# Substitutions in a nanobody designed against an HTH arsR-type domain-containing protein

The target was an HTH arsR-type domain-containing protein from Verrucomicrobiota, possibly represented here by a single domain.

Target sequence: MPKIDCLPAMKALAEENRLRLMRLLLSGERSVNDLADATGMSQYNVSKHLRVLREAGLLTQEKQGQQRLYAIAPALAEHLADNASVLDLGCCQFDFKKLVS

Starting nanobody (the binder), numbered sequentially along the chain: EVQLVESGGGLVQPGGSLRLSCVGSGRISFRLGAGWYRQAPGQEPEFLARIFFTGSTTYADSVKGRFTISRDLAKSTVYLQMDYLKPEDTAVYYCNAPISGTNEYAWGQGTQVTVSS

Co-folded model of the target and the binder:
Amino acid sequence: MPKIDCLPAMKALAEENRLRLMRLLLSGERSVNDLADATGMSQYNVSKHLRVLREAGLLTQEKQGQQRLYAIAPALAEHLADNASVLDLGCCQFDFKKLVS
Amino acid sequence: EVQLVESGGGLVQPGGSLRLSCVGSGRISFRLGAGWYRQAPGQEPEFLARIFFTGSTTYADSVKGRFTISRDLAKSTVYLQMDYLKPEDTAVYYCNAPISGTNEYAWGQGTQVTVSS
Repeated sequence: MPKIDCLPAMKALAEENRLRLMRLLLSGERSVNDLADATGMSQYNVSKHLRVLREAGLLTQEKQGQQRLYAIAPALAEHLADNASVLDLGCCQFDFKKLVS
Repeated sequence: EVQLVESGGGLVQPGGSLRLSCVGSGRISFRLGAGWYRQAPGQEPEFLARIFFTGSTTYADSVKGRFTISRDLAKSTVYLQMDYLKPEDTAVYYCNAPISGTNEYAWGQGTQVTVSS
């Protein structure tokens, strides 16, 4: 069974800027700087949103040199790889393909 | 039960090439991704390369353009092609990969790469 709790994940994903960040991270790991540049958000606001996503079990982080990189957590990656970019939390489903512009 | 085994290390001259292999068994699925790291004696471990579940790759600046990560899912193997090797590439090289059904990573035992003239 995946280790992603439904309610915390739903709360973390119910914010437009966090959905934008998630969409960018689906293509690979990113630094706070890269995400801020791509979204137009301040690094402070990006960091706050990333913390919410990581605490919900959706992201991991790793220090690489002087930067901290964020990526889709392994448990979420397994869900997406098995379900055509659909995150099935048991209680609900998120179809990340329908979030692309 | 869950194992990652690196191989392909050895002694090589500066400017030479090596290809490392990382074979996974048990609950290792390289479909979820994999990474390569190295550690020289007395140094902190250094990230080198990662392949994501989507197939996209990232590299540390120190090896970009010289190292290439790839995978062969049918053989349950991840590779690190290392070209234009330098003495400072001397280290023990490790692979890691997610353990299916968890947020944890398995690590291999390492393979020694020595670059000297």

All structures and effects on binding were computed, and none has been tested experimentally.

Variant 1. Introduced together into the starting binder, Phe52Tyr, Ser56Thr and Tyr105Glu produced a loss in predicted binding. In CDR2, Phe52 had rested against target Gly28 and Glu29, and Ser56 had hydrogen-bonded to the backbone of target Ser27. In CDR3, Tyr105 had covered target Pro74. The variant could not be placed reliably on the target, and no single substitution could be blamed. The starting design remained the baseline.

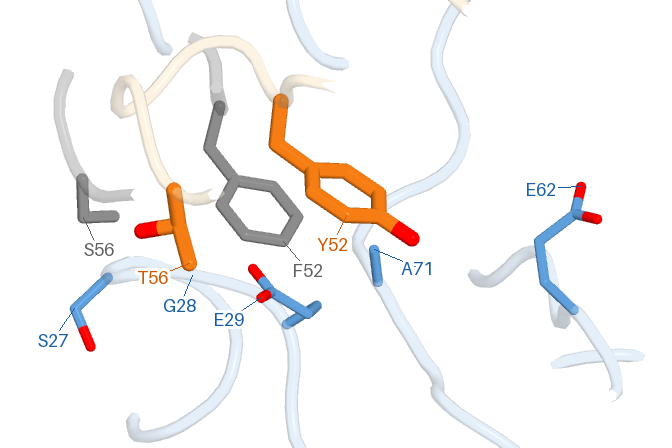
Phe52Tyr and Ser56Thr near target Ser27, Gly28 and Glu29, with old side chains in gray, new ones in orange and target residues in blue. Only one of the repeated predictions is pictured each time, with dashes for its possible hydrogen bonds; a bond that most other predictions lack is treated as absent in the text.

Variant 2. In a word, the prediction for Leu32Ser, Phe52Tyr and Gly101Met together was better. In CDR1, Leu32 had only leaned on target Glu78, whereas Ser32 hydrogen-bonded to the backbone of target Pro74 and Glu78. Tyr52 kept the contacts of the old ring, extended them to target Ser27 and Ala71, and hydrogen-bonded to the backbone of target Leu25 and Ile72. Met101 in CDR3 retained a backbone hydrogen bond to target Glu78 and reached target Met1. Pairing hydroxyls with the target backbone plausibly helped, although the contributions were not separated. All three substitutions entered the baseline.

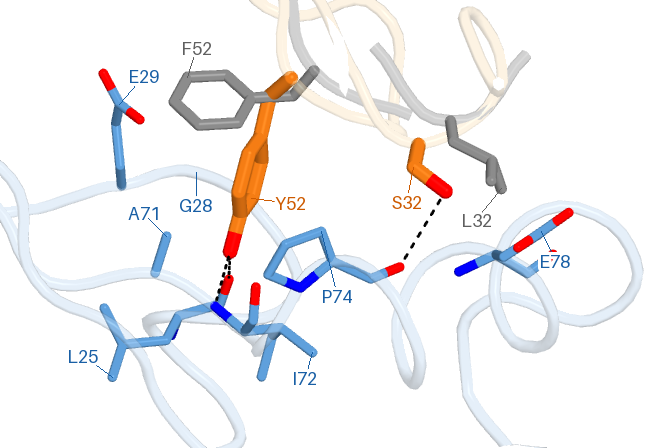
Phe52Tyr and Leu32Ser with target Leu25, Ile72, Pro74 and Glu78.

Variant 3. Phe53Ser was assessed, and the binder was predicted to underperform the baseline by a wide margin. Phe53 in CDR2 had occupied a hydrophobic patch formed by target Ile72, Ala77 and Leu80. With serine, no dependable binding arrangement emerged, probably because so small and polar a side chain could not cover this patch. Phe53 was retained.

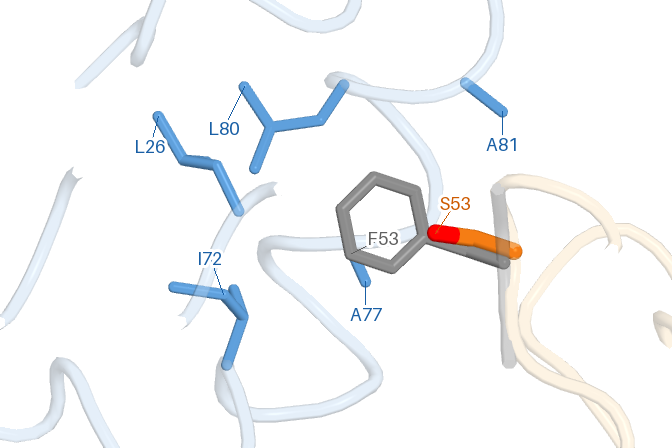
Phe53Ser, overlaid on the earlier design's pose, beside target Ile72, Ala77 and Leu80.

Variant 4. The binder was altered by the reversion Tyr52Phe, and its modeled grip on the target loosened. The hydrogen bonds to the backbone of target Leu25 and Ile72 disappeared, and the ring touched only target Glu29. Binder Met101 also left target Met1. This comparison suggested that the hydroxyl anchored the ring and had contributed to the gain in variant 2. Tyr52 stayed.

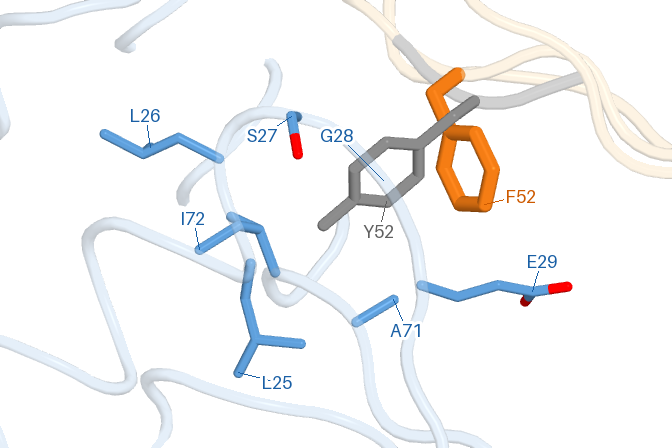
Tyr52Phe with target Leu25, Glu29 and Ile72.

Variant 5. Introduced into the baseline, Arg31Lys produced a gain in predicted binding. This CDR1 position kept its salt bridge with target Asp82, and the lysine also lay against target Glu78. Binder Ser29 gained a hydrogen bond to that glutamate, while framework Tyr37 lost its bond to target Glu62. The slimmer cation may have fitted this acidic stretch of helix more closely. Lys31 was carried forward.

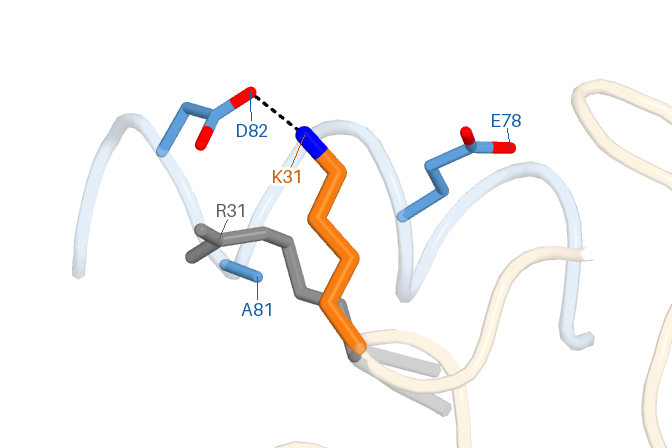
Arg31Lys with target Glu78, Ala81 and Asp82.

Variant 6. The computed verdict on Arg50Ala was, in short, much worse. Arg50 in CDR2 had lain against target Glu29 and Glu62, forming a salt bridge with the former. The alanine variant gave no trustworthy model of the complex, consistent with a need for a long, positive side chain between these carboxylates. Arg50 was kept.

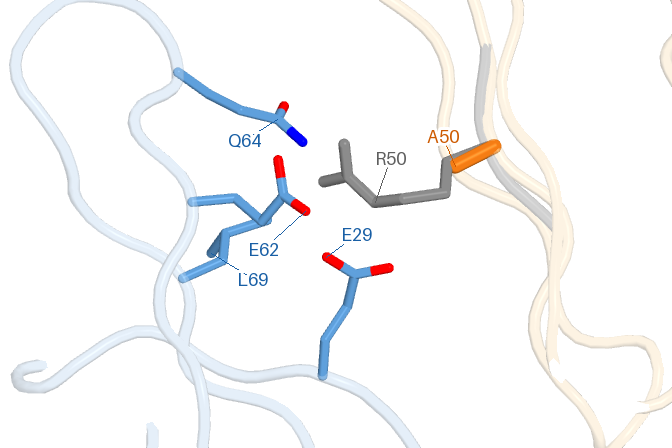
Arg50Ala, overlaid on the earlier design's pose, near target Glu29 and Glu62.

Variant 7. When Asn103Asp was assessed, the binder fell far below the baseline in predicted binding. Asn103 in CDR3 had contacted target Pro74 and hydrogen-bonded to the backbone of target Ala75. The variant's placement was uncertain. Aspartate has nearly the same shape, so the likely causes were the loss of the amide donor and the added negative charge. The substitution was discarded.

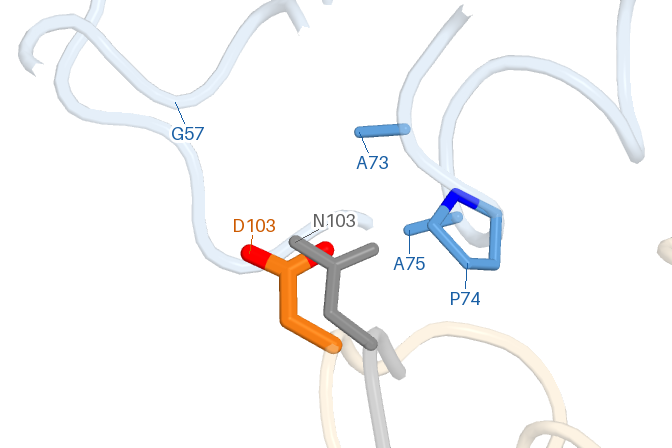
Asn103Asp with target Gly57, Pro74 and Ala75.

Variant 8. The binder was altered by Tyr52Gly, which greatly loosened its predicted grip. Tyr52 had bonded to the backbone of target Leu25 and Ile72 and spread over target Ser27 to Glu29 and Ala71, whereas glycine merely grazed target Glu29. Binder Ser29, Lys31 and Met101 also lost contacts with target Glu78. A restored bond from binder Tyr37 to target Glu62 and a contact between binder Thr54 and target Ser27 evidently did not compensate. The baseline was unchanged.

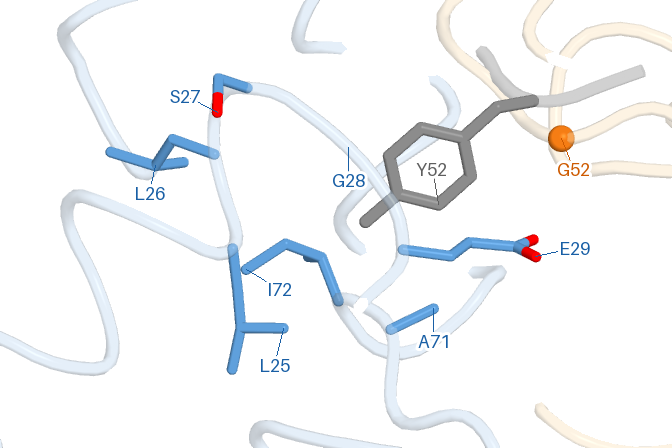
Tyr52Gly with target Leu25, Ser27, Glu29 and Ile72.

Variant 9. Introduced together, Ser29Asn, Arg50Tyr and Phe53Thr produced a large loss in predicted binding. Ser29 had hydrogen-bonded to target Glu78, Arg50 had paired with target Glu29, and Phe53 had covered target Ile72, Ala77, Leu80 and Ala81. No credible complex was obtained. The earlier losses at positions 50 and 53 made both likely contributors, while the effect of Ser29Asn remained unknown. None was kept.

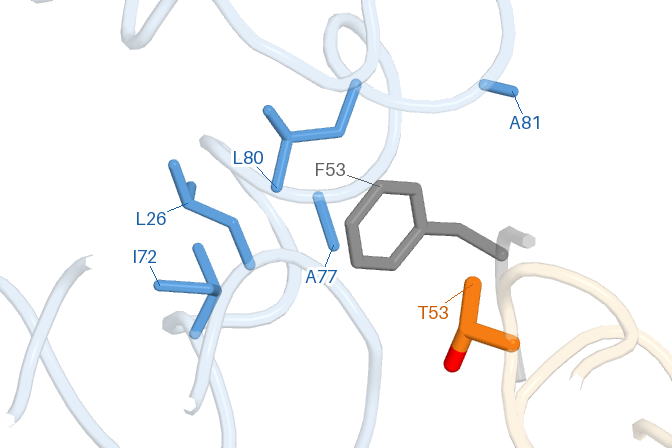
Phe53Thr with target Ile72, Ala77, Leu80 and Ala81.

Variant 10. In a word, the predicted effect of Met101Pro was neutral. Met101 had rested on target Glu78 and bonded to it through the main chain. Proline, which lacks a backbone NH, only brushed target Met1, Pro2 and Ala75. Hydrogen bonds from binder Ser29 to target Glu78 and from binder Thr102 to target Ala75 were also lost. The contacts did not explain why this cost so little. Met101 remained in the baseline.

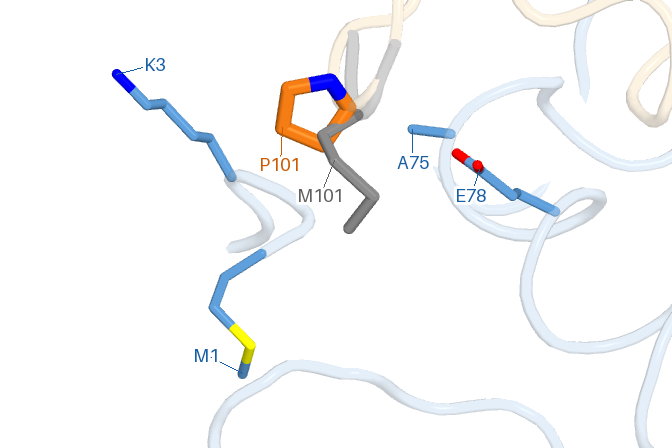
Met101Pro with target Met1, Ala75 and Glu78.

Variant 11. Ser32Ile, Tyr52Ile and Ser100Thr were assessed together, and the binder was predicted to underperform the baseline severely. Ser32 and Tyr52 had both hydrogen-bonded to the target backbone, and Ser100 in CDR3 to target Glu78. No well-defined binding mode was found. Isoleucine side chains cannot form such bonds, which offered a possible explanation, but the three effects were not separable. The variant was set aside.

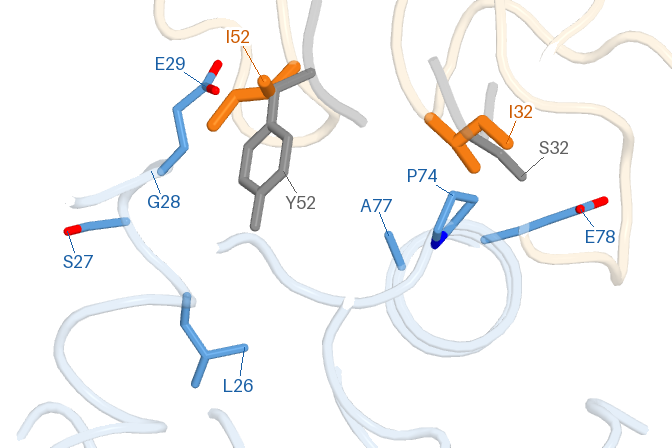
Tyr52Ile and Ser32Ile with target Gly28, Glu29, Pro74 and Glu78.

Variant 12. The binder was altered by Phe53Tyr, and its modeled grip tightened greatly. The ring stayed on target Ile72 and Ala77 but exchanged target Leu80 and Ala81 for Ala71, and Tyr53 hydrogen-bonded to the backbone of target Leu25 and Ile72. Binder Tyr52, which had held that role, now bonded to target Gln64. Framework Tyr37 and Phe47 gained contacts with target Glu62, while binder Arg50 lost its packing there and its salt bridge to target Glu29. The added hydroxyl apparently let one residue satisfy both the hydrophobic patch and the adjoining backbone, freeing its neighbor for another partner. Tyr53 joined the baseline.

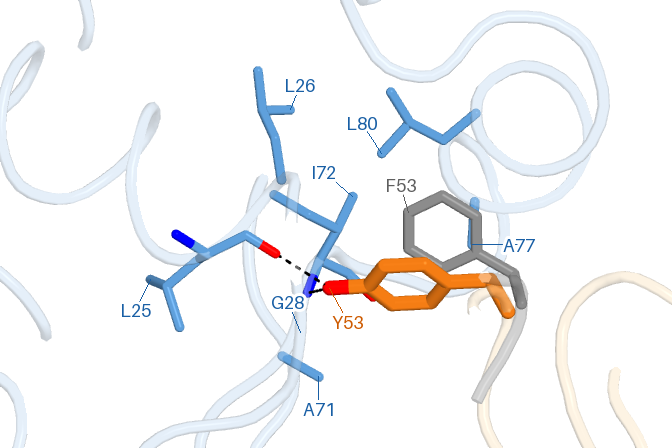
Phe53Tyr with target Leu25, Ala71, Ile72 and Ala77.

Variant 13. Introduced into the baseline, Thr102Tyr produced a large loss in computed binding. This CDR3 residue kept its main-chain hydrogen bond with target Ala75 but no longer contacted target Lys3. Binder Ser32 and Asn103 also lost their packing against target Pro74, suggesting that the bulky ring disturbed the seating of both loops. Thr102 was retained.

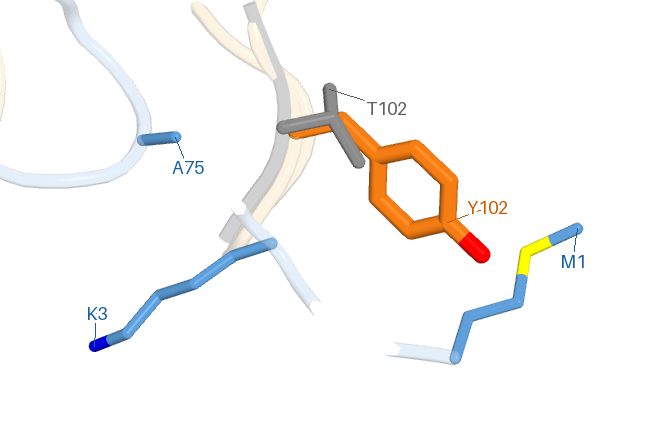
Thr102Tyr with target Met1, Lys3 and Ala75.

Variant 14. The prediction for Tyr52Glu, Tyr53Trp and Thr58Ser together was, in brief, far worse. Glu52 bonded to the backbone of target Glu29 but brought a like charge close to its carboxylate. Trp53 covered target Leu26, Ala77, Leu80 and Ala81 without the backbone bonds of tyrosine. Ser58 in CDR2 bonded to target Glu29 but lost the contact with target Leu69, and neither position 52 nor 58 still bonded to target Gln64. Repulsion and lost hydrogen bonds may both have mattered. None was adopted.

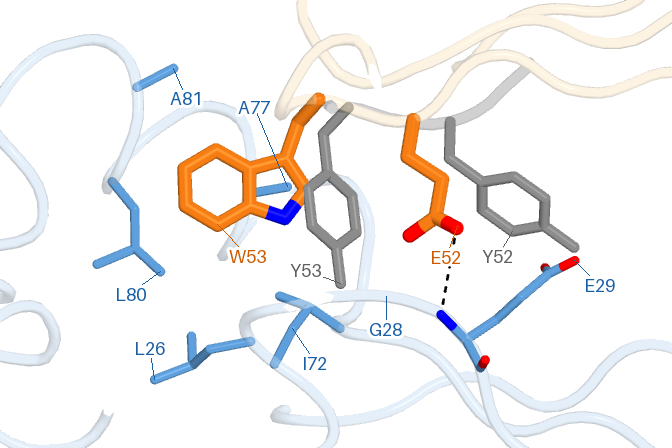
Tyr53Trp and Tyr52Glu with target Leu26, Glu29, Ala77 and Leu80.

Variant 15. On assessment of Ser32Asp, the binder was expected to bind far less well than the baseline. Ser32 had sat against target Pro74 and bonded to the backbone there and at target Glu78. The variant could not be positioned with any certainty. A carboxylate probably suited neither the backbone carbonyls nor the nearby glutamate. Ser32 stayed.

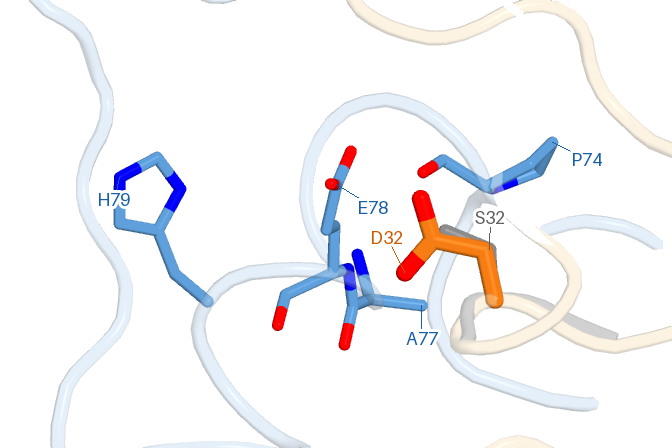
Ser32Asp, overlaid on the earlier design's pose, beside target Pro74, Ala77 and Glu78.

Variant 16. The binder was again altered by Tyr52Phe, now beside Tyr53, and its predicted grip loosened sharply. The ring still lay on target Glu29 and Ala71, but the hydrogen bond to target Gln64 was gone, as was the packing of binder Thr58 against target Glu29. The hydroxyl thus appeared important even with a different partner from that in variant 4. Tyr52 was kept.

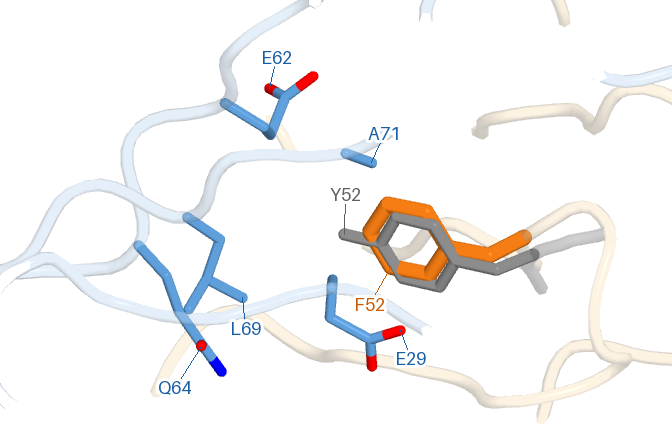
Tyr52Phe with target Glu29, Gln64 and Ala71.

Variant 17. Introduced together, Lys31Tyr, Ser32Pro and Tyr53Ile produced a large loss in predicted binding. They removed the charge that had paired with target Asp82 and the hydroxyls of two residues that had bonded to the target backbone. The modeled complex was too uncertain to interpret, and any of these changes could have been responsible. The baseline stood.

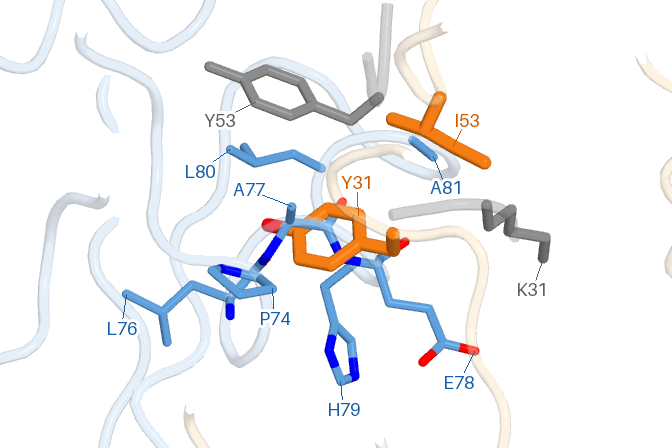
Lys31Tyr and Tyr53Ile, overlaid on the earlier design's pose, near target Ala77, Glu78, Leu80 and Ala81.

Variant 18. The combined reversions Tyr52Phe, Tyr53Phe and Met101Gly were, in sum, predicted to be much worse. Both rings still contacted the target, but their hydrogen bonds to target Gln64, Leu25 and Ile72 were lost. Gly101 bonded through its backbone to target Glu78 but gave up target Met1, Pro2 and Lys3. Although binder Arg50 regained its salt bridge with target Glu29, the outcome agreed with the single substitutions favoring tyrosine at 52 and 53. The reversions were dropped.

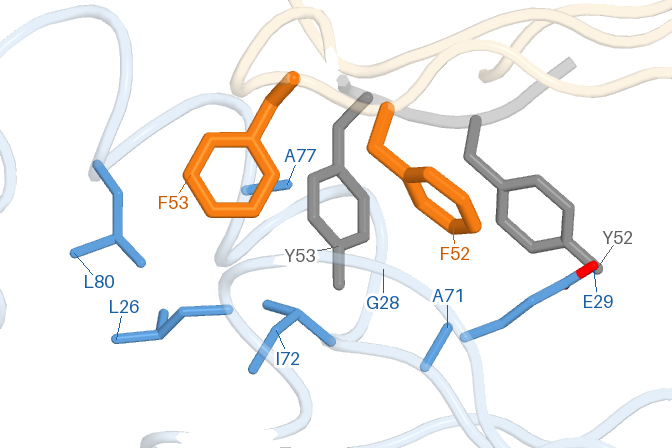
Tyr53Phe and Tyr52Phe with target Gly28, Glu29, Ile72, Ala77 and Leu80.

Variant 19. Ser32Phe was assessed, and the binder greatly underperformed the baseline in computed binding. The ring lay against target Ala77 and Glu78 but made none of serine's bonds to the backbone of target Pro74 and Glu78. Binder Tyr53 lost its bond to target Ile72, and binder Lys31 and Thr102 lost contact with target Ala81 and Lys3, respectively. The extra bulk seemed to displace neighboring parts of the interface. Ser32 was retained.

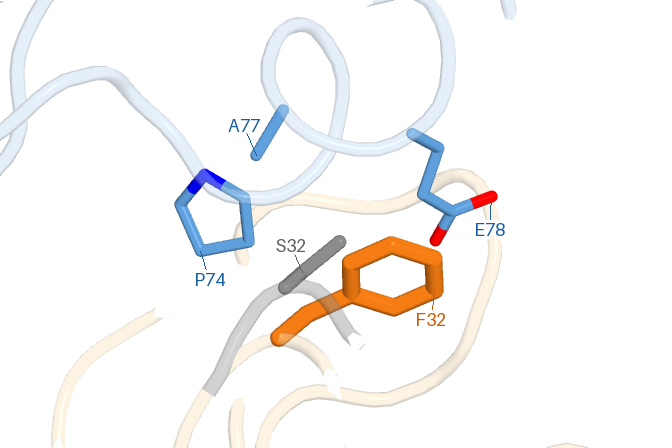
Ser32Phe with target Pro74, Ala77 and Glu78.

The best design overall was variant 12, which carried Arg31Lys, Leu32Ser, Phe52Tyr, Phe53Tyr and Gly101Met and was predicted to bind far better than the starting nanobody.

Final sequence: EVQLVESGGGLVQPGGSLRLSCVGSGRISFKSGAGWYRQAPGQEPEFLARIYYTGSTTYADSVKGRFTISRDLAKSTVYLQMDYLKPEDTAVYYCNAPISMTNEYAWGQGTQVTVSS

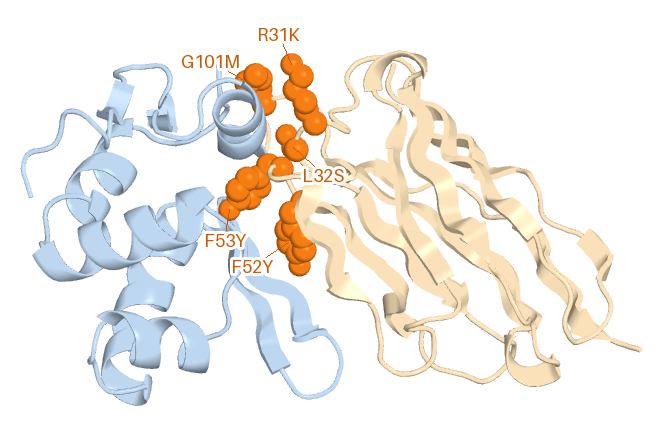
The final complex, with the target in pale blue, the binder in pale orange and the side chains that differ from the start as orange spheres.

The predictions favored a binder that combined close packing with hydrogen bonds, especially to the target backbone. In CDR2, tyrosine was preferred at 53, where it covered target Ile72 and Ala77 and bonded to the backbone of target Leu25 and Ile72, and at 52, where it lay on target Glu29 and Ala71 and bonded to target Gln64. Around target Pro74 to Glu78, the models favored small, neutral, polar side chains: binder Ser32, Thr102 and Asn103. Positive residues suited the acidic sites, with binder Lys31 paired to target Asp82 and binder Arg50 to target Glu62 in the final complex. Binder position 101 was more tolerant, accepting proline in place of methionine. The predictions argued against removing the ring or hydroxyl at 52 or 53, truncating Arg50, placing a bulky aromatic residue at 32 or 102, and introducing a negative charge at 32 or 103.